User: A tryptophan in a target loop sits among the hydrophobic residues of this site. The target is a DUF3263 domain-containing protein from Actinomycetes, and the binder is a nanobody.

Target: MDALFNRWAPRDYLDIDAILASGRYTREQLLTIAAEHNPGFDRGMFAESLFYLRRIPDRDFTPYEVTTDAVAAMRLRFADWEQQLTN

Starting nanobody: EVQLVESGGGLVQPGGSLRLSCAASGFTFGNHFMSWVRQAPGKGLEWIGRISLGEIPKYNPSLKSLVTISRDNSKNTLYLQMNSLRAEDTATYYCARMAVEGRLFGPAKMTHDYWGQGTTVTVSS

A model of the two together, with the target as the first chain:
Amino acid sequence: MDALFNRWAPRDYLDIDAILASGRYTREQLLTIAAEHNPGFDRGMFAESLFYLRRIPDRDFTPYEVTTDAVAAMRLRFADWEQQLTN
Amino acid sequence: EVQLVESGGGLVQPGGSLRLSCAASGFTFGNHFMSWVRQAPGKGLEWIGRISLGEIPKYNPSLKSLVTISRDNSKNTLYLQMNSLRAEDTATYYCARMAVEGRLFGPAKMTHDYWGQGTTVTVSS
Repeated sequence: MDALFNRWAPRDYLDIDAILASGRYTREQLLTIAAEHNPGFDRGMFAESLFYLRRIPDRDFTPYEVTTDAVAAMRLRFADWEQQLTN
Repeated sequence: EVQLVESGGGLVQPGGSLRLSCAASGFTFGNHFMSWVRQAPGKGLEWIGRISLGEIPKYNPSLKSLVTISRDNSKNTLYLQMNSLRAEDTATYYCARMAVEGRLFGPAKMTHDYWGQGTTVTVSS
């Protein structure tokens, strides 16, 4: 195991994906809320965390009782968002 | 065991260029931010810059025009290109692995958790 861990937590991706799926907030609204409520939030680092998702294996999502198909769909949504943020 | 081995240091004339390499082993290189740091004789550590998993560099503003950081994840290697070298660039140059911890909608804490032995660059006529 890397020195403790060097990663964003798998649960955070699931939680954010569920918030977007609810339809309550747009991607930009969530980023605005994050910046307002979290000193030290940085959009560049957030984009890096979306890139990091591709390094998190499917097995790390197993404790959260999600199917591999659900994880695959989530990966596509976050890849699209990451692409948006880097253009 | 995490290992970082810098190479490419040496004597270079003022105005010259040099490329340093850092060979990484014992961890998944592509999953880590990597950093270059230098220490001039008798001085403290000076951060040069870092490079992300996605190969996006960020630099110390005072050094930005002199350096380029890149990485090759297929070769587990970090690079530092230095141009227009001056006597004050004489230092030991360290490769360092970064640990990142945080929340997606929160601050990310970044620390240097492993260091190489350093490679010495001397800029002198």

How do they meet?

Expert: That tryptophan, target Trp8, touches the binder's CDR3, while CDR1 and CDR2 meet the target helix bearing Glu48 and Arg55. Numbering is sequential along each chain, not an antibody scheme. All structures and binding changes here are computed, not measured.

User: What does V100Q do?

Expert: Predicted binding is reduced. In CDR3, Val100 rests against target Trp8 and makes backbone hydrogen bonds to Asn6 and Arg7. The mutant cannot be placed reliably, but glutamine may be too long and polar here.

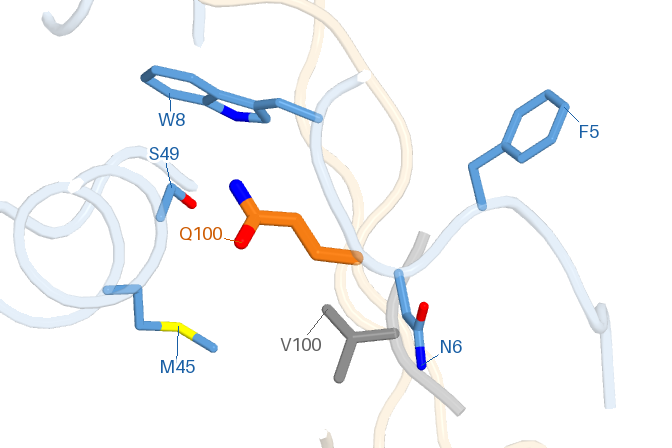
V100Q near target Asn6 and Trp8, with the old side chain gray, the new one orange and target residues blue. Here and below, any dashes link polar atoms that lie close in one sampled model; a bond that most other predictions lack is treated as absent in the text.

User: And L104H with F105L?

Expert: The calculation disfavors the pair. The original CDR3 residues cover a hydrophobic target patch including Ile16 and Phe46. Polar histidine may suit it poorly, but the new arrangement is uncertain and neither edit is isolated.

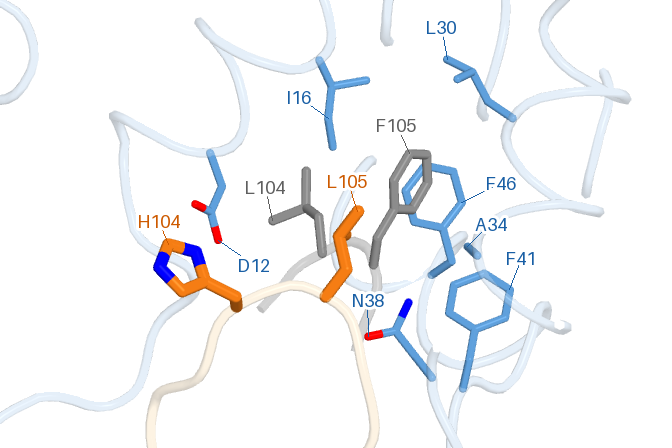
L104H and F105L laid onto the earlier pose, near target Ile16 and Phe46.

User: What about E101V?

Expert: It is predicted to bind more weakly, so the start remains the current lead. Binder Glu101 only grazes target Phe5 and Arg7, and valine's placement is unresolved, so the contacts do not explain the loss.

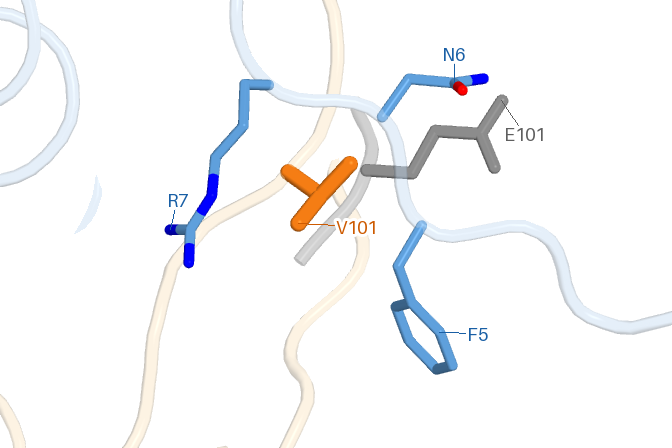
E101V beside target Phe5, Asn6 and Arg7.

User: How do H32S and F105L fare together?

Expert: Predicted binding is improved, making this the current lead. In CDR1, Ser32 touches target Phe5, replacing histidine's hydrogen bonds to Asp2 and Asn6. Binder Leu105 keeps most of phenylalanine's packing and its backbone bond to target Asn38. Elsewhere, binder Thr28 gains hydrogen bonds to target Asp2, while binder Val100 loses its bond to Asn6. Either edit could be responsible.

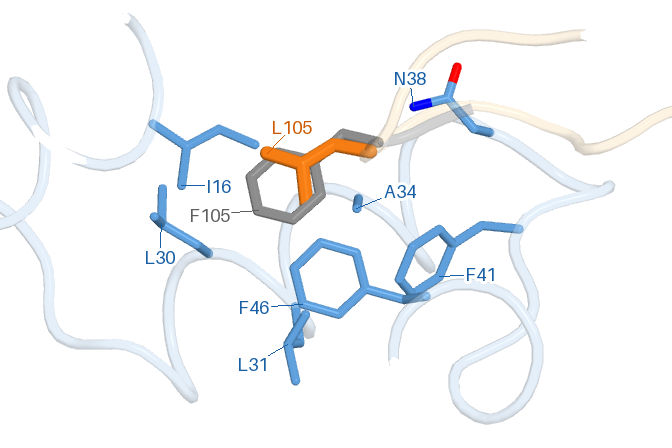
F105L among target Ile16, Ala34, Asn38 and Phe46.

User: What happens with R97D and A99V?

Expert: They give a large predicted loss. Both original CDR3 residues lean on target Phe5, and the mutant has no dependable placement. Charge reversal or added branching could disturb that packing.

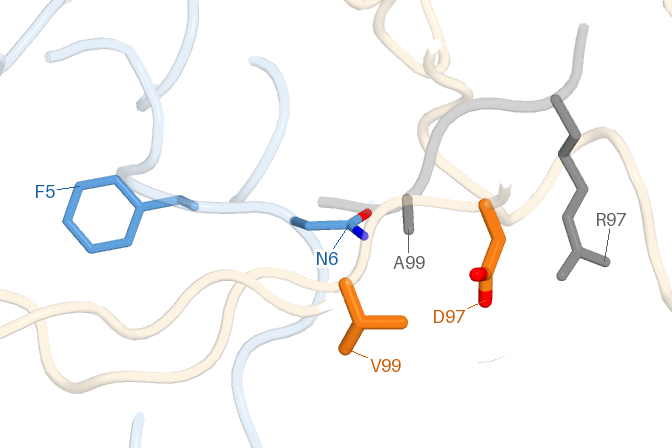
R97D and A99V near target Phe5 and Asn6.

User: And G26F?

Expert: Predicted binding is essentially unchanged, and the edit is not kept. Neither residue at this CDR1 position steadily touches the target, although binder Thr28 and Asn31 lose hydrogen bonds to target Asp2 and Asn6, respectively.

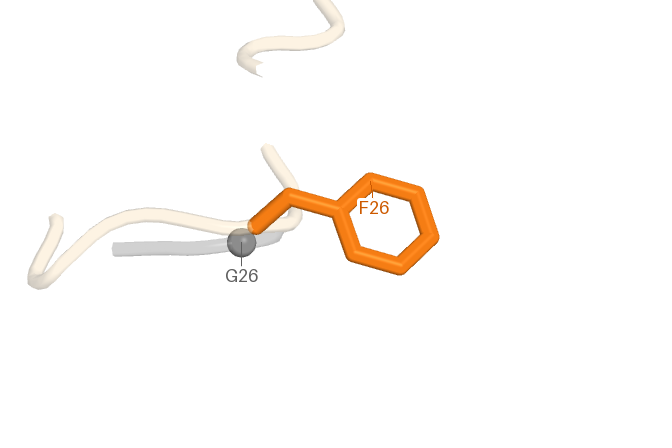
G26F, with no target residue close enough to draw.

User: What about V100F with E101Y?

Expert: The calculation strongly disfavors them. In the current lead, Val100 fits against target Trp8 and Met45, and Glu101 forms a salt bridge with target Arg7. The mutant's geometry is uncertain, but the rings may crowd this stretch, and tyrosine lacks the charge.

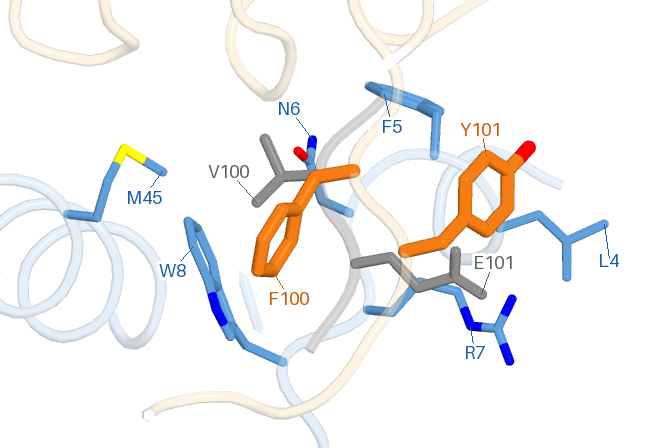
V100F and E101Y laid onto the earlier pose, near target Arg7, Trp8 and Met45.

User: And L53I with G102I?

Expert: This mutant is predicted to bind far more weakly. Leu53 in CDR2 lies against target Phe51 and Tyr52, while Gly102 in CDR3 skims target Arg7 and Trp8. No trustworthy arrangement emerges. Altered branching could spoil the aromatic packing, or the loop may need glycine's small size and flexibility.

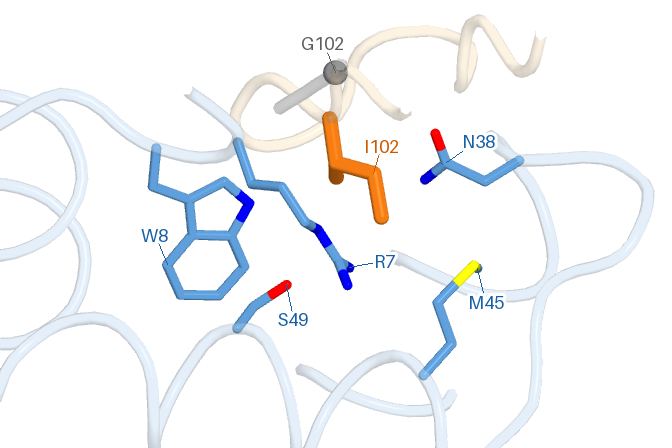
G102I near target Arg7 and Trp8.

User: What does L104P do?

Expert: It is predicted to bind more tightly and becomes the current lead. Proline gives up leucine's contact with target Tyr13 but keeps Trp8, Asp12, Ile16, Phe46 and Ser49. Binder Ala108 also gains a backbone hydrogen bond with target Gly40. The ring may hold CDR3 in a suitable shape while still covering the patch.

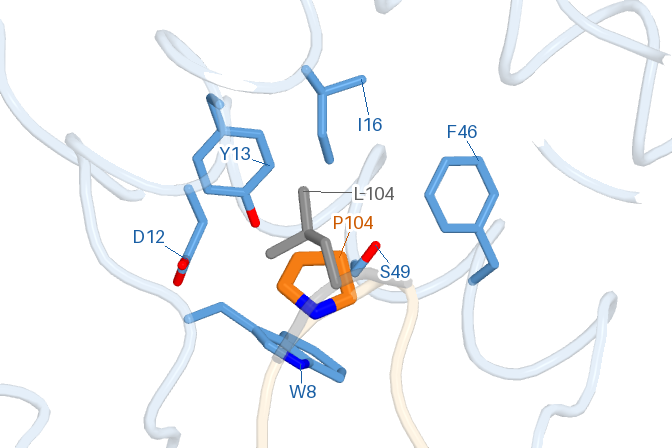
L104P among target Trp8, Tyr13, Ile16 and Phe46.

User: And V100P?

Expert: Predicted binding is sharply reduced. Binder Val100 pairs its backbone with those of target Phe5 and Arg7. Proline has no amide hydrogen to donate and may break that pairing, though its own contacts cannot be assigned.

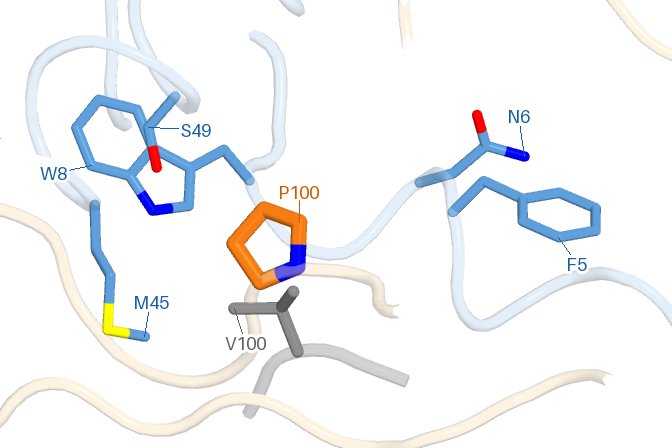
V100P near target Phe5, Trp8 and Met45.

User: How does G54R fare?

Expert: It brings a large predicted gain and becomes the current lead. Gly54 in CDR2 only brushes target Glu48 and Phe51. Arginine lies along both and Ala47, then reaches target Glu82 for a salt bridge and Thr86 for a hydrogen bond. The backbones of binder Leu53 and Arg54 also bond to target Glu48. The long side chain plausibly supplies packing while delivering its charge to an acidic partner.

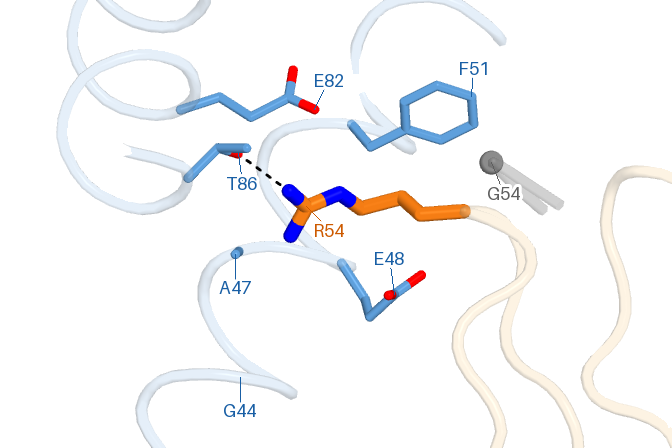
G54R with target Glu48, Phe51, Glu82 and Thr86.

User: What about R103S with P104L?

Expert: The pair is disfavored by the calculation. Binder Arg103 forms salt bridges with target Asp12 and Asp15, whereas serine hardly reaches the surface. Binder Leu104 regains target Tyr13, but the bond from binder Ala108 to target Gly40 disappears. Lost charge and lost rigidity may both contribute.

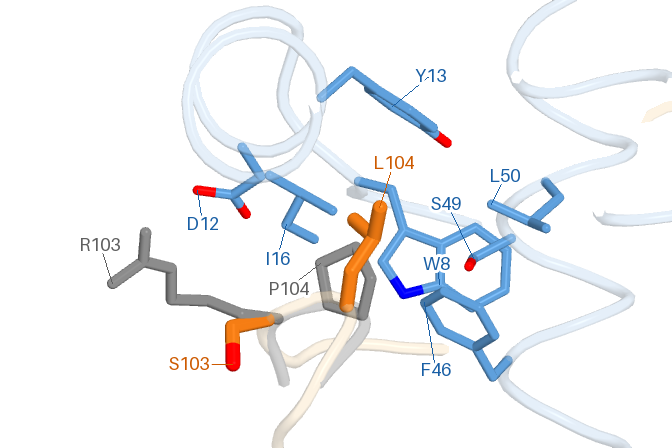
R103S and P104L near target Trp8, Asp12 and Tyr13.

User: And R103H with L105V?

Expert: The predicted loss is large. Histidine touches target Asp12 and Ile16 without arginine's salt bridges. Valine, shorter than leucine, keeps target Leu30 and Phe46 but loses Ile16 and Ala34. Binder Ala108 also lets go of target Gly40 and Met45. Both charge pairing and hydrophobic filling appear to suffer.

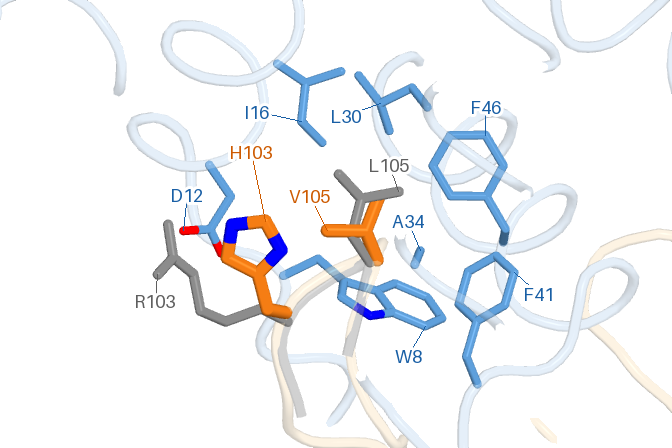
R103H and L105V among target Asp12, Ile16, Leu30 and Phe46.

User: What do P104L and L105F do together?

Expert: Predicted binding is reduced. These starting residues add contacts with target Tyr13 and Phe41, yet binder Gly30, Asn31 and Val100 lose contacts with target Arg55, Tyr52 and Met45, respectively. Extra bulk may shift how the whole nanobody sits.

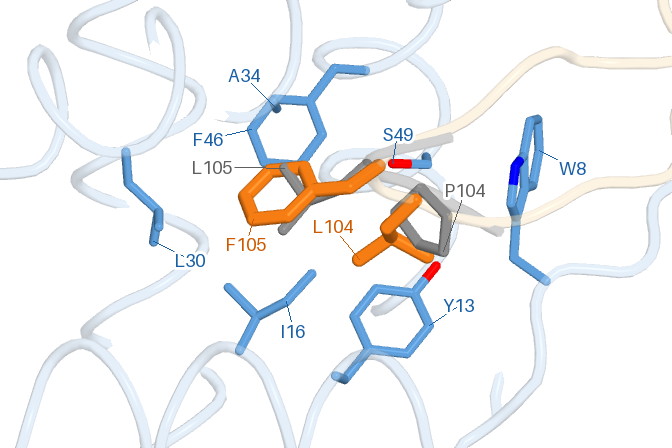
P104L and L105F near target Tyr13, Ile16 and Phe46.

User: And A99M?

Expert: Predicted binding stays about level, so the current lead stands. Both alanine and methionine touch target Phe5, and the longer side chain finds no new partner.

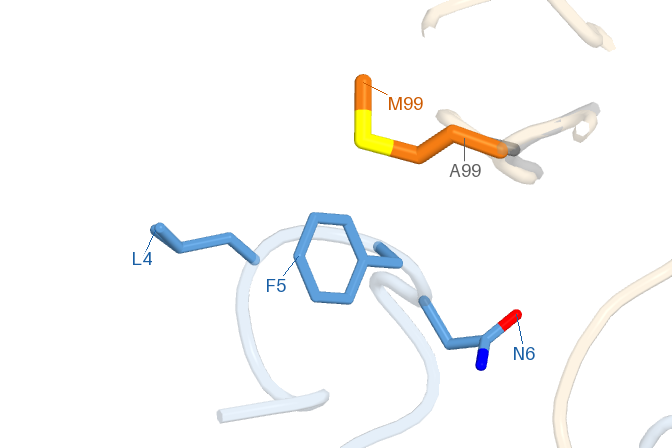
A99M beside target Leu4, Phe5 and Asn6.

User: What about P104A with L105F?

Expert: This mutant is predicted to bind much more weakly. Of proline's target partners, alanine keeps only Phe46, and binder Ala108 loses its bond to target Gly40. Phenylalanine retains leucine's contacts and adds target Phe41. The milder loss with P104L and L105F suggests that alanine is too small here.

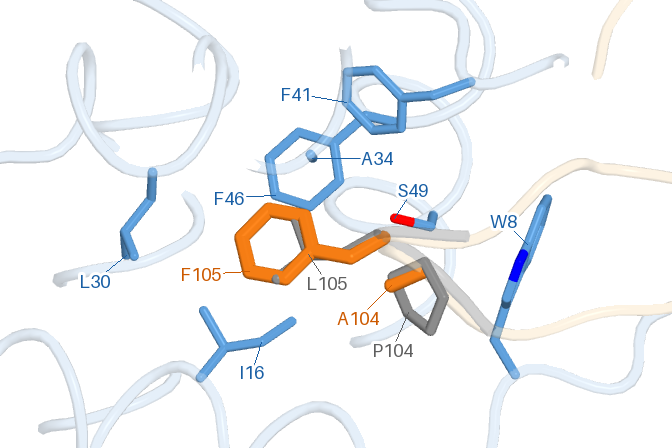
P104A and L105F among target Trp8, Ile16, Phe41 and Phe46.

User: Which design comes out best overall?

Expert: The one carrying H32S, G54R, L104P and F105L. It is predicted to bind far more tightly than the start, with a confidently modelled interface.

Final nanobody: EVQLVESGGGLVQPGGSLRLSCAASGFTFGNSFMSWVRQAPGKGLEWIGRISLREIPKYNPSLKSLVTISRDNSKNTLYLQMNSLRAEDTATYYCARMAVEGRPLGPAKMTHDYWGQGTTVTVSS

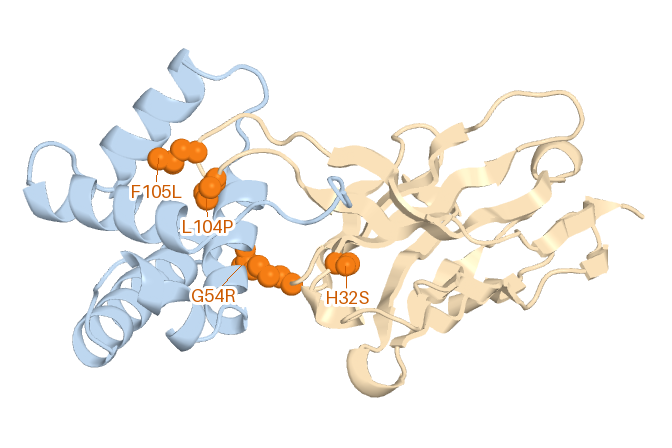
The final complex, with the target pale blue, the binder pale orange and side chains that differ from the start as orange spheres.

User: So what does this target want from a binder?

Expert: The predictions favor hydrophobic packing flanked by positive charge. Binder Arg54 pairs with target Glu82, and binder Arg103 with Asp12 and Asp15, although Arg103 changes only alongside other edits. For the target patch around Trp8, Ile16 and Phe46, they favor proline at binder position 104, accompanied by leucine at 105. At binder position 100, compact valine is preferred to glutamine or proline. In support, binder Asn31, Phe33, Ser52 and Leu53 engage the target helix from Met45 to Arg55.

The predictions argue against alanine at binder position 104, replacing Glu101, and paired edits that remove Arg97 or Arg103 or add bulk at positions 100 to 102. Larger side chains that find no new partner, as at 26 and 99, bring no predicted gain.